Student: What surface does this nanobody cover on its target, the CCA tRNA nucleotidyltransferase from Erysipelothrix sp.?

Target: MSLLLSYLTSIEEETYLVGGAVRNYLLGLEYQDIDIVTKMKPQQVIDSFKDLEIDTKGVTFGNVKIYFDERWISITTFRKDFYKHHNRYPYKVEFVDTLEEDLMRRDFRVNTICYHQNRGIVDLLDGQKDLDCMLLTTVQDSVQSVQEDPLRMFRALRFCCQYNFDLSHELLVAIRNHHKLIQTISLNLTNEEKRLMKQGKYFSEKRKQYPNLFKIIYI

Starting binder: QVQLQESGGGLVAAGGSLRLSCAASGNKFNRYSFGWYRQAPGKERELVASIPLFDSTNYADSVKGRFTISRDNAKNTVYLAMASLKPEDTAVYYCAAANVYNVGSGGYSEEDYDYWGQGTQVTVSS

Co-folded model of the target and the binder:
């Protein structure tokens, strides 16, 4: 992993490891998915890995996947998302020039902590504070965030079950008041989130902590 | 906050081996970058090895190929395995820690390390 990040950084200095790998490393947990975010445009990423297997299915959203070191690695160009239809997918994206702009589209502040090959931890949105408190807070306004992607309501409870986060007050209220938006999500996606919640180390504890939320979401 | 306690020092013949341990007490071991420093009498303290983030490691040129830094997150312990020891390796060895939010990925700057152990003496005889 450090060789890949070092290679990409030599081409484009504005290249970062982001998301669950950084969060889980700081929590002392194993990390599974490798997500890299970069200023490089998708064609530059493709051109940098011509000798590897590449998956370009997500290229319209700025995403290129490469097969490296026996795993698929996600590389995403800095982007801003635009939503129109209250489904969980943006109808268009614009590539942007800064990490901070890219981080504004993400779900939870704890998932915005980044790692840079030369700069170390880069935490523009103060996700470390939330992580130290084991607090789950949306990057944007919580009502806006769950309206943009209603699956985030399930993801919030799943993260509580997997990692022992507490919901911020604003996020708790947003889920309670907007839970019916879940009905717009495919059953396959919601069932997968429920399965992952039940497998979480803290499932029983969080079900006791948030009994009314689990009643309206988990049923 | 973290408290560090070194162990495993002692007297060893040239060409011998030692393994130093640094037990870290306190919470959130994974929020720290670690390094080993050494100070010989009359000399400035110098970096020996560091293990900042994501299993990255750095070594002073004088110890490359002979020393290995590692960490065991389950035991909250950092190690320095020292092989092919030379008399010039004689020094007090210090474990140091820095909060990962306050340091770069290299962990080379001594000023970045806020927490230090008391040190353990390593003496290599000819």
């Amino acid at each position: 992993m450090s060789l890949l990040l070092s290679y990409l950084t030599s081409i484009e200095e504005e290249t970062y490891l982001v998301g669950g790998a950084v969060r889980n490393y700081l929590l002392g947990l194993e990390y599974q998915d490798i997500d890299i975010v970069t200023k490089m445009k998708p064609q530059q990423v493709i051109d940098s890995f011509k000798d590897l297997e590449i998956d370009t299915k997500g290229v319209t959203f700025g995403n290129v996947k490469i097969y490296f070191d026996e795993r698929w690695i996600s590389i995403t160009t800095f982007r801003k998302d635009f939503y129109k239809h209250h489904n969980r997918y943006p109808y268009k994206v614009e590539f942007v020039d800064t990490l901070e702009e890219d981080l504004m589209r993400r779900d939870f502040r704890v998932n915005t902590i980044c790692y840079h090959q030369n700069r170390g931890i880069v935490d523009l949105l103060d996700g470390q504070k939330d992580l130290d408190c084991m607090l789950l807070t949306t990057v944007q306004d919580s009502v806006q965030s769950v309206q943009e992607d209603p699956l985030r309501m399930f993801r919030a409870l799943r993260f509580c079950c997997q990692y022992n986060f507490d919901l911020s007050h604003e996020l708790l209220v947003a889920i309670r008041n907007h839970h019916k938006l879940i009905q717009t999500i495919s059953l396959n996606l919601t069932n997968e989130e429920k399965r992952l919640m039940k497998q979480g180390k803290y499932f029983s504890e969080k079900r006791k902590q948030y009994p009314n939320l689990f009643k309206i979401i988990y049923i | 906050q973290v408290q560090l306690q070194e162990s495993g020092g002692g007297l060893v013949a040239a060409g011998g081996s030692l393994r130093l341990s640094c037990a870290a007490s306190g919470n959130k071991f994974n929020r720290y970058s670690f390094g080993w420093y050494r100070q010989a009498p009359g000399k400035e303290r110098e970096l020996v090895a560091s293990i900042p983030l994501f299993d990255s490691t750095n070594y002073a040129d004088s110890v490359k190929g002979r020393f290995t830094i590692s960490r065991d997150n389950a035991k909250n312990t950092v190690y320095l395995a020292m092989a092919s020891l030379k008399p010039e390796d004689t020094a007090v060895y210090y474990c140091a820690a820095a909060n990962v939010y306050n340091v770069g990925s290299g962990g080379y700057s001594e000023e970045d390390y806020d927490y230090w152990g008391q040190g353990t003496q390593v003496t290599v005889s000819s």

Tutor: It covers a largely hydrophobic patch, where target V22, Y25 and L26 in a helix meet L17, Y115 and I121 in strands, with acidic D132 nearby. Numbering is sequential along each chain, without an antibody scheme. Every structure and binding outcome here is computed, and none is measured.

Student: The starting binder is our baseline. Its R31 contacts target L26, L131 and D132, its G104 grazes target N118 to G120, and its S105 meets target Y115 and Q117. Are R31G, G104Y and S105Y together tolerated without loss of predicted affinity?

Tutor: No, predicted affinity falls sharply, and no reliable pose emerges. Losing the arginine's salt bridge or crowding CDR3 with tyrosines could be responsible, but the replacements cannot be separated.

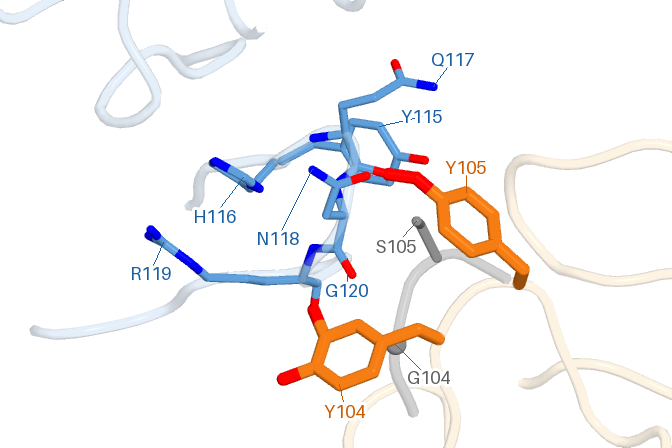
Binder S105Y and G104Y near target Y115 to G120, with old side chains gray, new ones orange and target residues blue. Here and below, any dashes link polar atoms that lie close in one sampled model; only those that persist from model to model count as bonds in the text.

Student: Binder P52, in CDR2, only brushes target Y25. Is predicted binding lower or higher after P52Q?

Tutor: Neither; it is essentially the same, so the baseline stays. The glutamine finds no lasting partner, although binder F54 picks up target A21. Position 52 seems to contribute little directly.

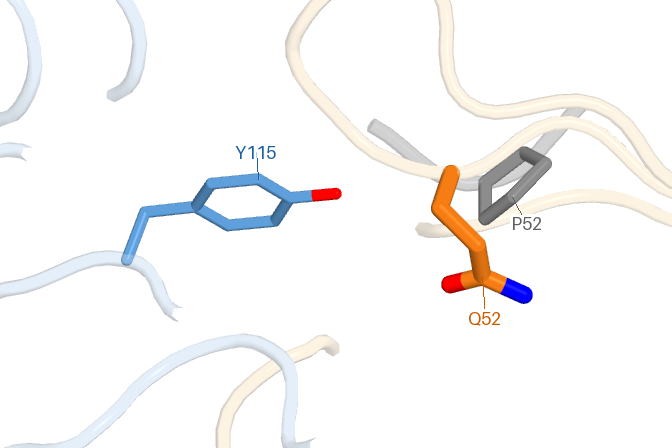
Binder P52Q beside target Y115.

Student: Binder Y101, in CDR3, lies against target L26, I121 and Q128. What consequence does Y101L have when joined by R31Q and G104N, which replace the salt-bridging arginine and the grazing glycine?

Tutor: Predicted binding becomes much weaker. The binder cannot be placed with confidence. Removing both a charge and a ring around target L26 may be costly, though no single replacement can be blamed.

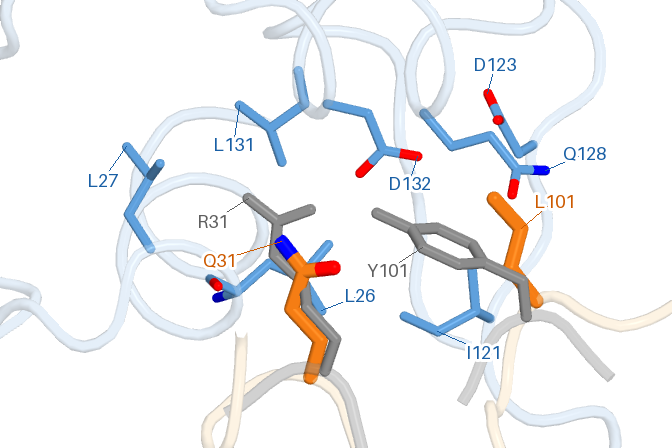
Binder Y101L and R31Q, laid onto the earlier pose, near target L26, I121 and D132.

Student: Binder S105 rests on target Y115 and hydrogen-bonds to the backbone of target Q117. How does S105Q stack up against the baseline?

Tutor: Roughly level in predicted binding, and it is not kept. The glutamine merely skims target R119, suggesting that the serine's contacts are dispensable.

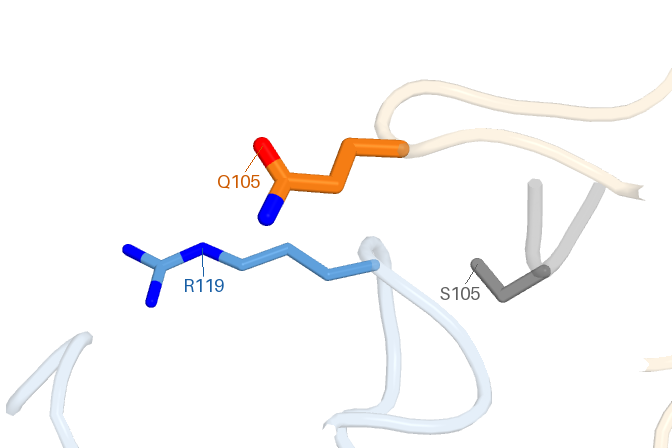
Binder S105Q near target R119, with the old binder laid onto the new pose.

Student: Binder F54, in CDR2, nestles among target M1, L17, V22, Y25, Y31 and Y115, and its backbone hydrogen-bonds to Y25. What does F54I mean for target engagement?

Tutor: Engagement is predicted to be far weaker, with no dependable pose. Isoleucine is shorter and branches close to the backbone, so it probably cannot reach across this pocket.

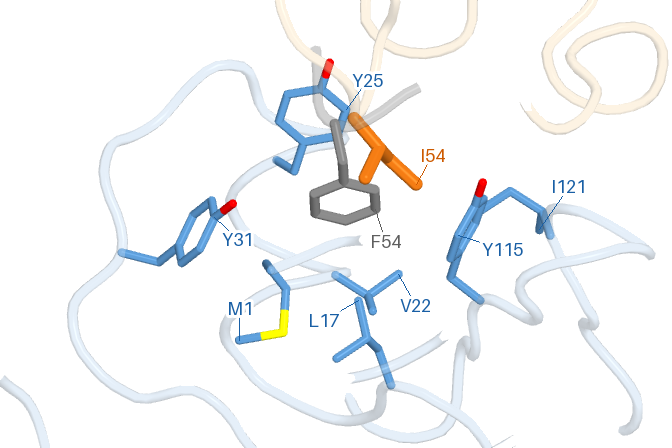
Binder F54I among target M1, L17, V22, Y25, Y31 and Y115.

Student: Y101F removes the hydroxyl from the binder ring lying on target L26, I121 and Q128. Is it tolerated without loss of predicted affinity?

Tutor: Yes, and predicted affinity even improves, making this the baseline. The ring keeps those neighbors and adds target I113 and D123, while binder S105 loses its bond to target Q117. Without a polar tip that needs water or a partner, the ring probably settles more snugly.

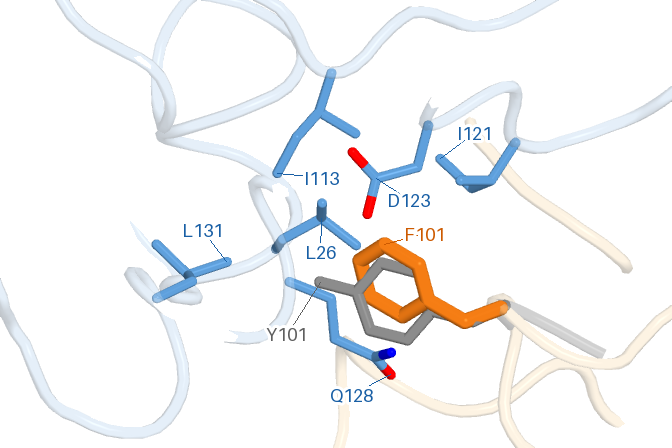
Binder Y101F among target L26, I113, I121, D123 and Q128.

Student: Binder S56 brushes target Y115, binder S105 now skims target N118 and R119, and binder E111 has no regular partner. Is predicted binding lower or higher after S56N, S105G and E111S?

Tutor: Essentially the same, so none is carried forward. Binder N56 hydrogen-bonds to target Y115, and binder G105 pairs backbones with target R119, but binder R31 loses its bond to target L26. These changes may offset each other.

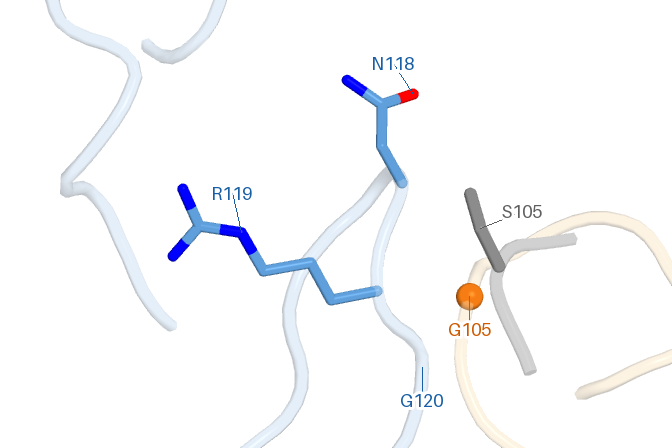
Binder S105G beside target N118, R119 and G120.

Student: Binder F54 still occupies its pocket, now touching target A21 too. What consequence does F54L have for binding?

Tutor: Modelled binding becomes much weaker, and the placement is uncertain. Leucine, like isoleucine, is hydrophobic but branched and shorter than phenylalanine, which suggests that reach and shape matter here.

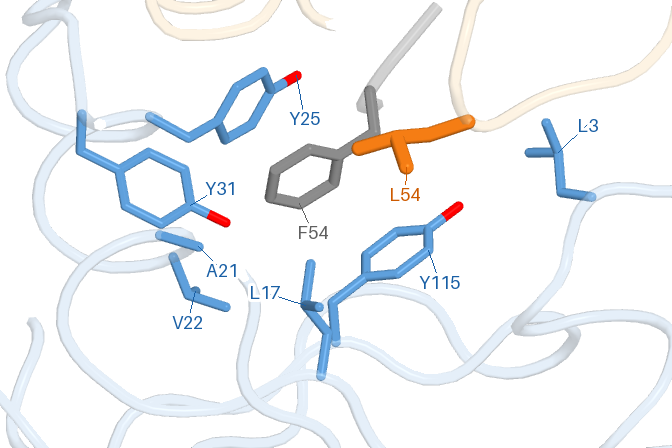
Binder F54L among target L17, A21, V22, Y25, Y31 and Y115.

Student: Next door, binder L53 sits against target Y25, Y115 and I121. How does L53P compare with the baseline?

Tutor: Roughly level in the prediction, so leucine stays. Proline keeps target Y25 and Y115 and loses I121, while a new hydrogen bond from its backbone to Y115 may compensate.

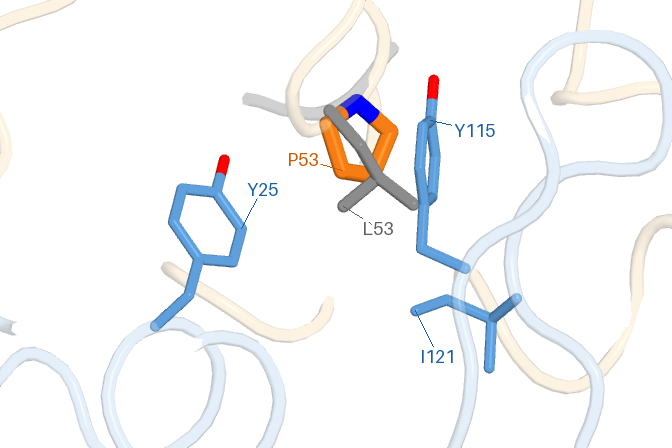
Binder L53P beside target Y25, Y115 and I121.

Student: Consider R31H, L53F and M in place of the pocket ring, F54M. The old residues respectively bridge to target D132, cover target Y25, Y115 and I121, and reach toward target L17. What is predicted for engagement?

Tutor: Probably stronger engagement, and all three enter the baseline. Binder F53 keeps the leucine's contacts and adds target V22 and L26. Binder M54 holds target M1, L17, Y25 and Y31 but releases A21, V22 and Y115. Binder H31 keeps target L26 and loses L131 and D132. Elsewhere, binder N30 shifts onto target Y25, and binder D55 and S56 gain hydrogen bonds to target S2 and Y115, respectively. Perhaps flexible, unbranched methionine reaches into the pocket while making room for the neighboring ring, but the credit belongs to the combination.

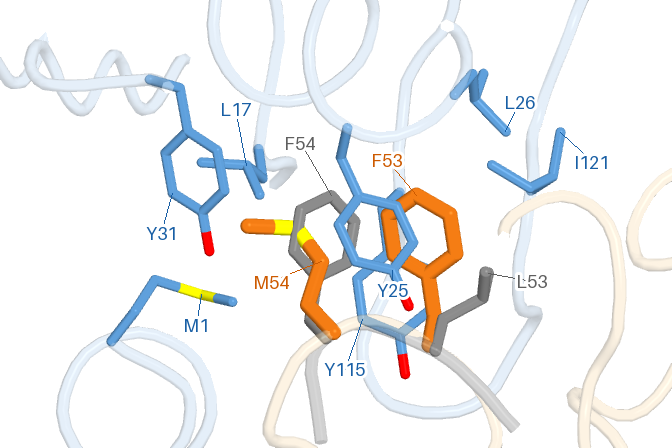
Binder F54M and L53F among target M1, L17, Y25, L26, Y31, Y115 and I121.

Student: Binder F53 and F101 now both touch target L26 and I121, while binder G106 grazes target N118 to G120. Are F53W, F101L and G106R tolerated together?

Tutor: No, much of the predicted affinity is lost. With no trustworthy pose, the cause is open: tryptophan may be too bulky, leucine too small, or arginine awkward in the loop.

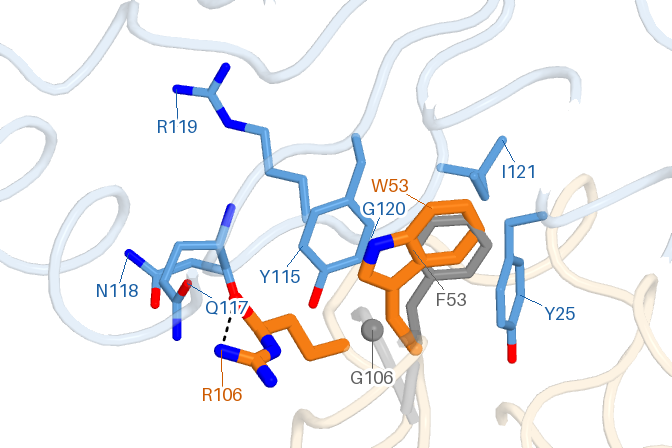
Binder F53W and G106R near target Y25, Y115 and Q117 to I121.

Student: Binder F53 spans target V22, Y25, L26, Y115 and I121. Is predicted binding lower or higher after F53P?

Tutor: Lower. Proline retains only target Y115 and I121, and binder N30 and M54 lose their hydrogen bonds to target Y25, despite gaining some packing elsewhere. Proline can match leucine in the earlier setting, but apparently cannot replace the ring's coverage of the helix.

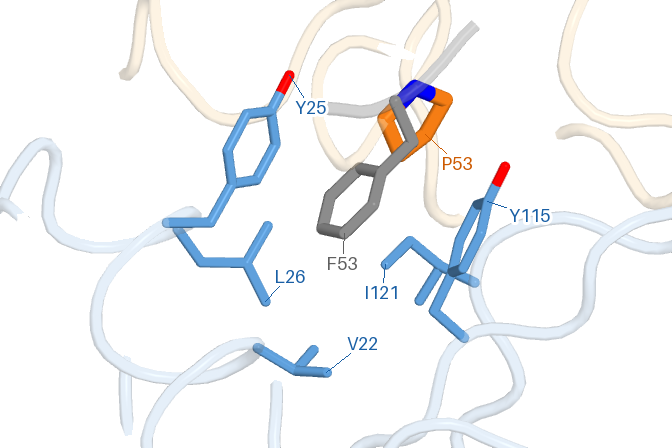
Binder F53P among target V22, Y25, L26, Y115 and I121.

Student: Binder P52 now brushes target Y115, binder M54 fills the pocket by target L17, and binder G106 skims the loop at target N118. What consequence do P52I, M54S and G106A have?

Tutor: Predicted binding becomes far weaker, with no convincing pose. Small, polar serine would plausibly leave the hydrophobic pocket empty, although the other replacements may contribute.

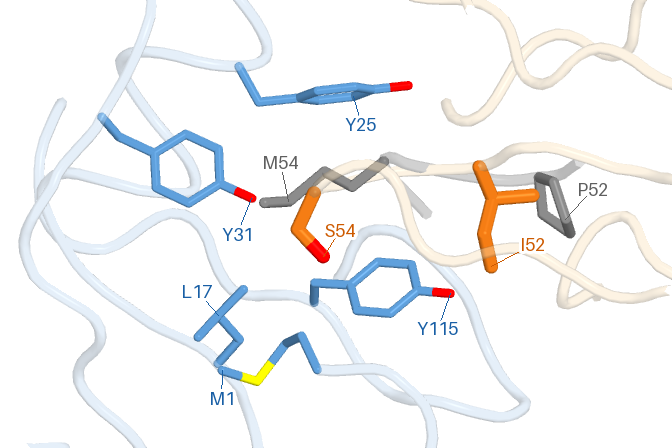
Binder M54S and P52I near target M1, L17, Y25, Y31 and Y115.

Student: Binder S56 hydrogen-bonds to target Y115. How does S56N alone stack up against the baseline?

Tutor: Roughly level in computed binding, so serine remains. Asparagine bonds to target Y115 and Q117 and touches S2, while binder D55 loses its bond to target S2. Trading polar contacts probably gains little, since water competes for them.

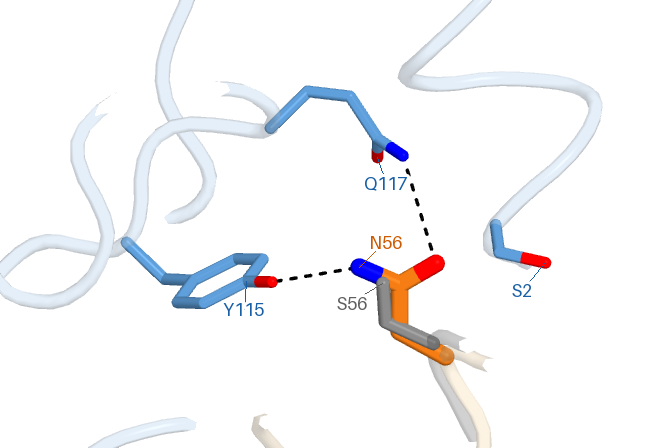
Binder S56N beside target S2, Y115 and Q117.

Student: Binder F101 lies against target L26, I113, I121 and Q128 in this baseline. What do you expect F101V to do to engagement?

Tutor: Engagement is expected to be much weaker. Valine reaches only target I121. CDR2 also suffers, as binder M54, D55 and S56 lose contacts with target L17, S2 and Y115, respectively. The ring therefore seems to help seat the whole binder.

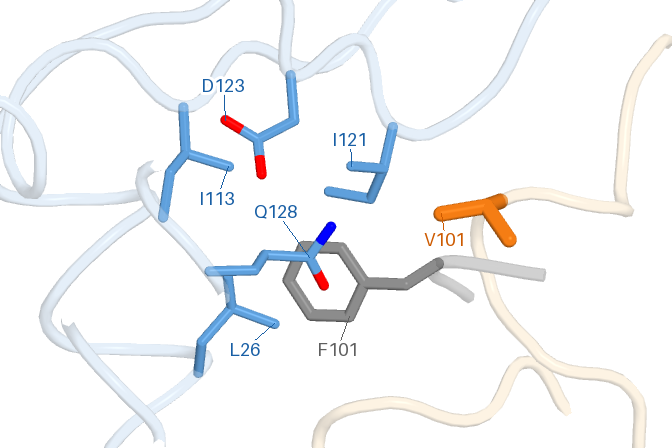
Binder F101V among target L26, I113, I121, D123 and Q128.

Student: Binder H31, in CDR1, leans on target L26 and hydrogen-bonds to its backbone. Is H31R tolerated without loss of predicted affinity?

Tutor: Yes, predicted affinity even improves, and this becomes the baseline. Arginine keeps those contacts and regains target L131 and the salt bridge to D132, which binder K28 gives up. Binder Y108 adds contacts with target G120 and I121. Arginine's length and charge probably suit this acidic edge, and the earlier combined gain likely comes from positions 53 and 54.

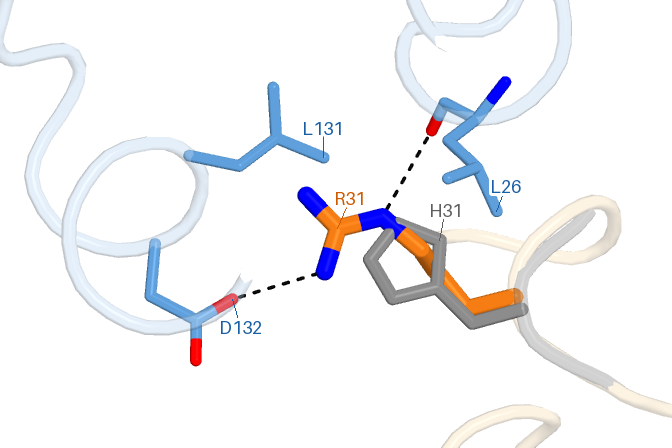
Binder H31R beside target L26, L131 and D132.

Student: F53Y adds a hydroxyl to the binder ring covering target V22, Y25, L26, Y115 and I121. Is predicted binding lower or higher?

Tutor: Much lower. Tyrosine keeps all those neighbors and even hydrogen-bonds to the backbone of target V22, so its own contacts do not explain the drop. Binder N30 moves from target Y25 to L26 and G28, binder M54 loses target M1, and binder K28 regains target D132. Burying the hydroxyl may cost more than its bond repays.

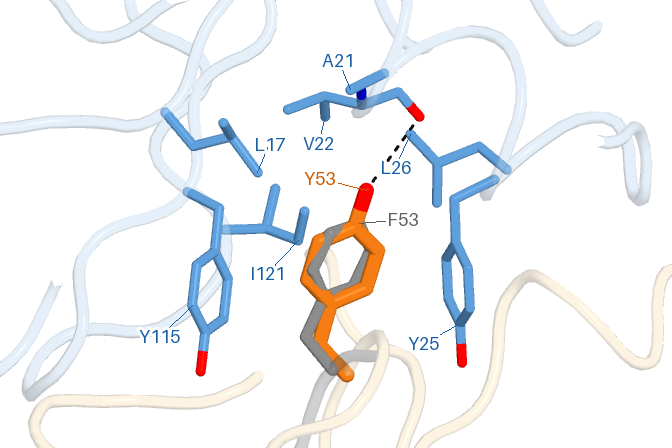
Binder F53Y among target V22, Y25, L26, Y115 and I121.

Student: Which design is best overall?

Tutor: The one carrying L53F, F54M and Y101F, with R31 restored. Its modelled interface is confident, and its predicted binding is far better than the starting binder's.

Final binder: QVQLQESGGGLVAAGGSLRLSCAASGNKFNRYSFGWYRQAPGKERELVASIPFMDSTNYADSVKGRFTISRDNAKNTVYLAMASLKPEDTAVYYCAAANVFNVGSGGYSEEDYDYWGQGTQVTVSS

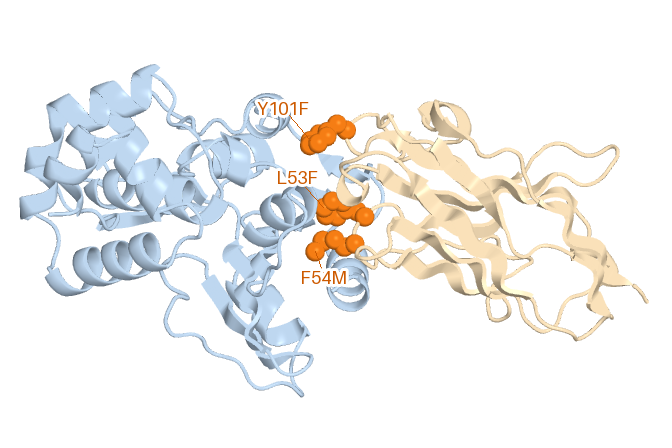
The final complex, with the target pale blue, the binder pale orange and side chains that differ from the start as orange spheres.

Student: So what does this target want from a binder?

Tutor: The predictions favor phenylalanine at binder positions 53 and 101, both resting on target L26 and I121. At binder 54 they favor a hydrophobic side chain with reach: methionine alongside F53, or phenylalanine in the earlier setting. At binder 31 they favor arginine, linking target L26 to D132. The polar replacements tried alone at binder 52, 56 and 105 make little difference.

They argue against hydroxyls on the two rings, shrinking F53 to proline or F101 to valine, and branched leucine or isoleucine at 54. On this patch, a close hydrophobic fit appears to count for more than extra hydrogen bonds.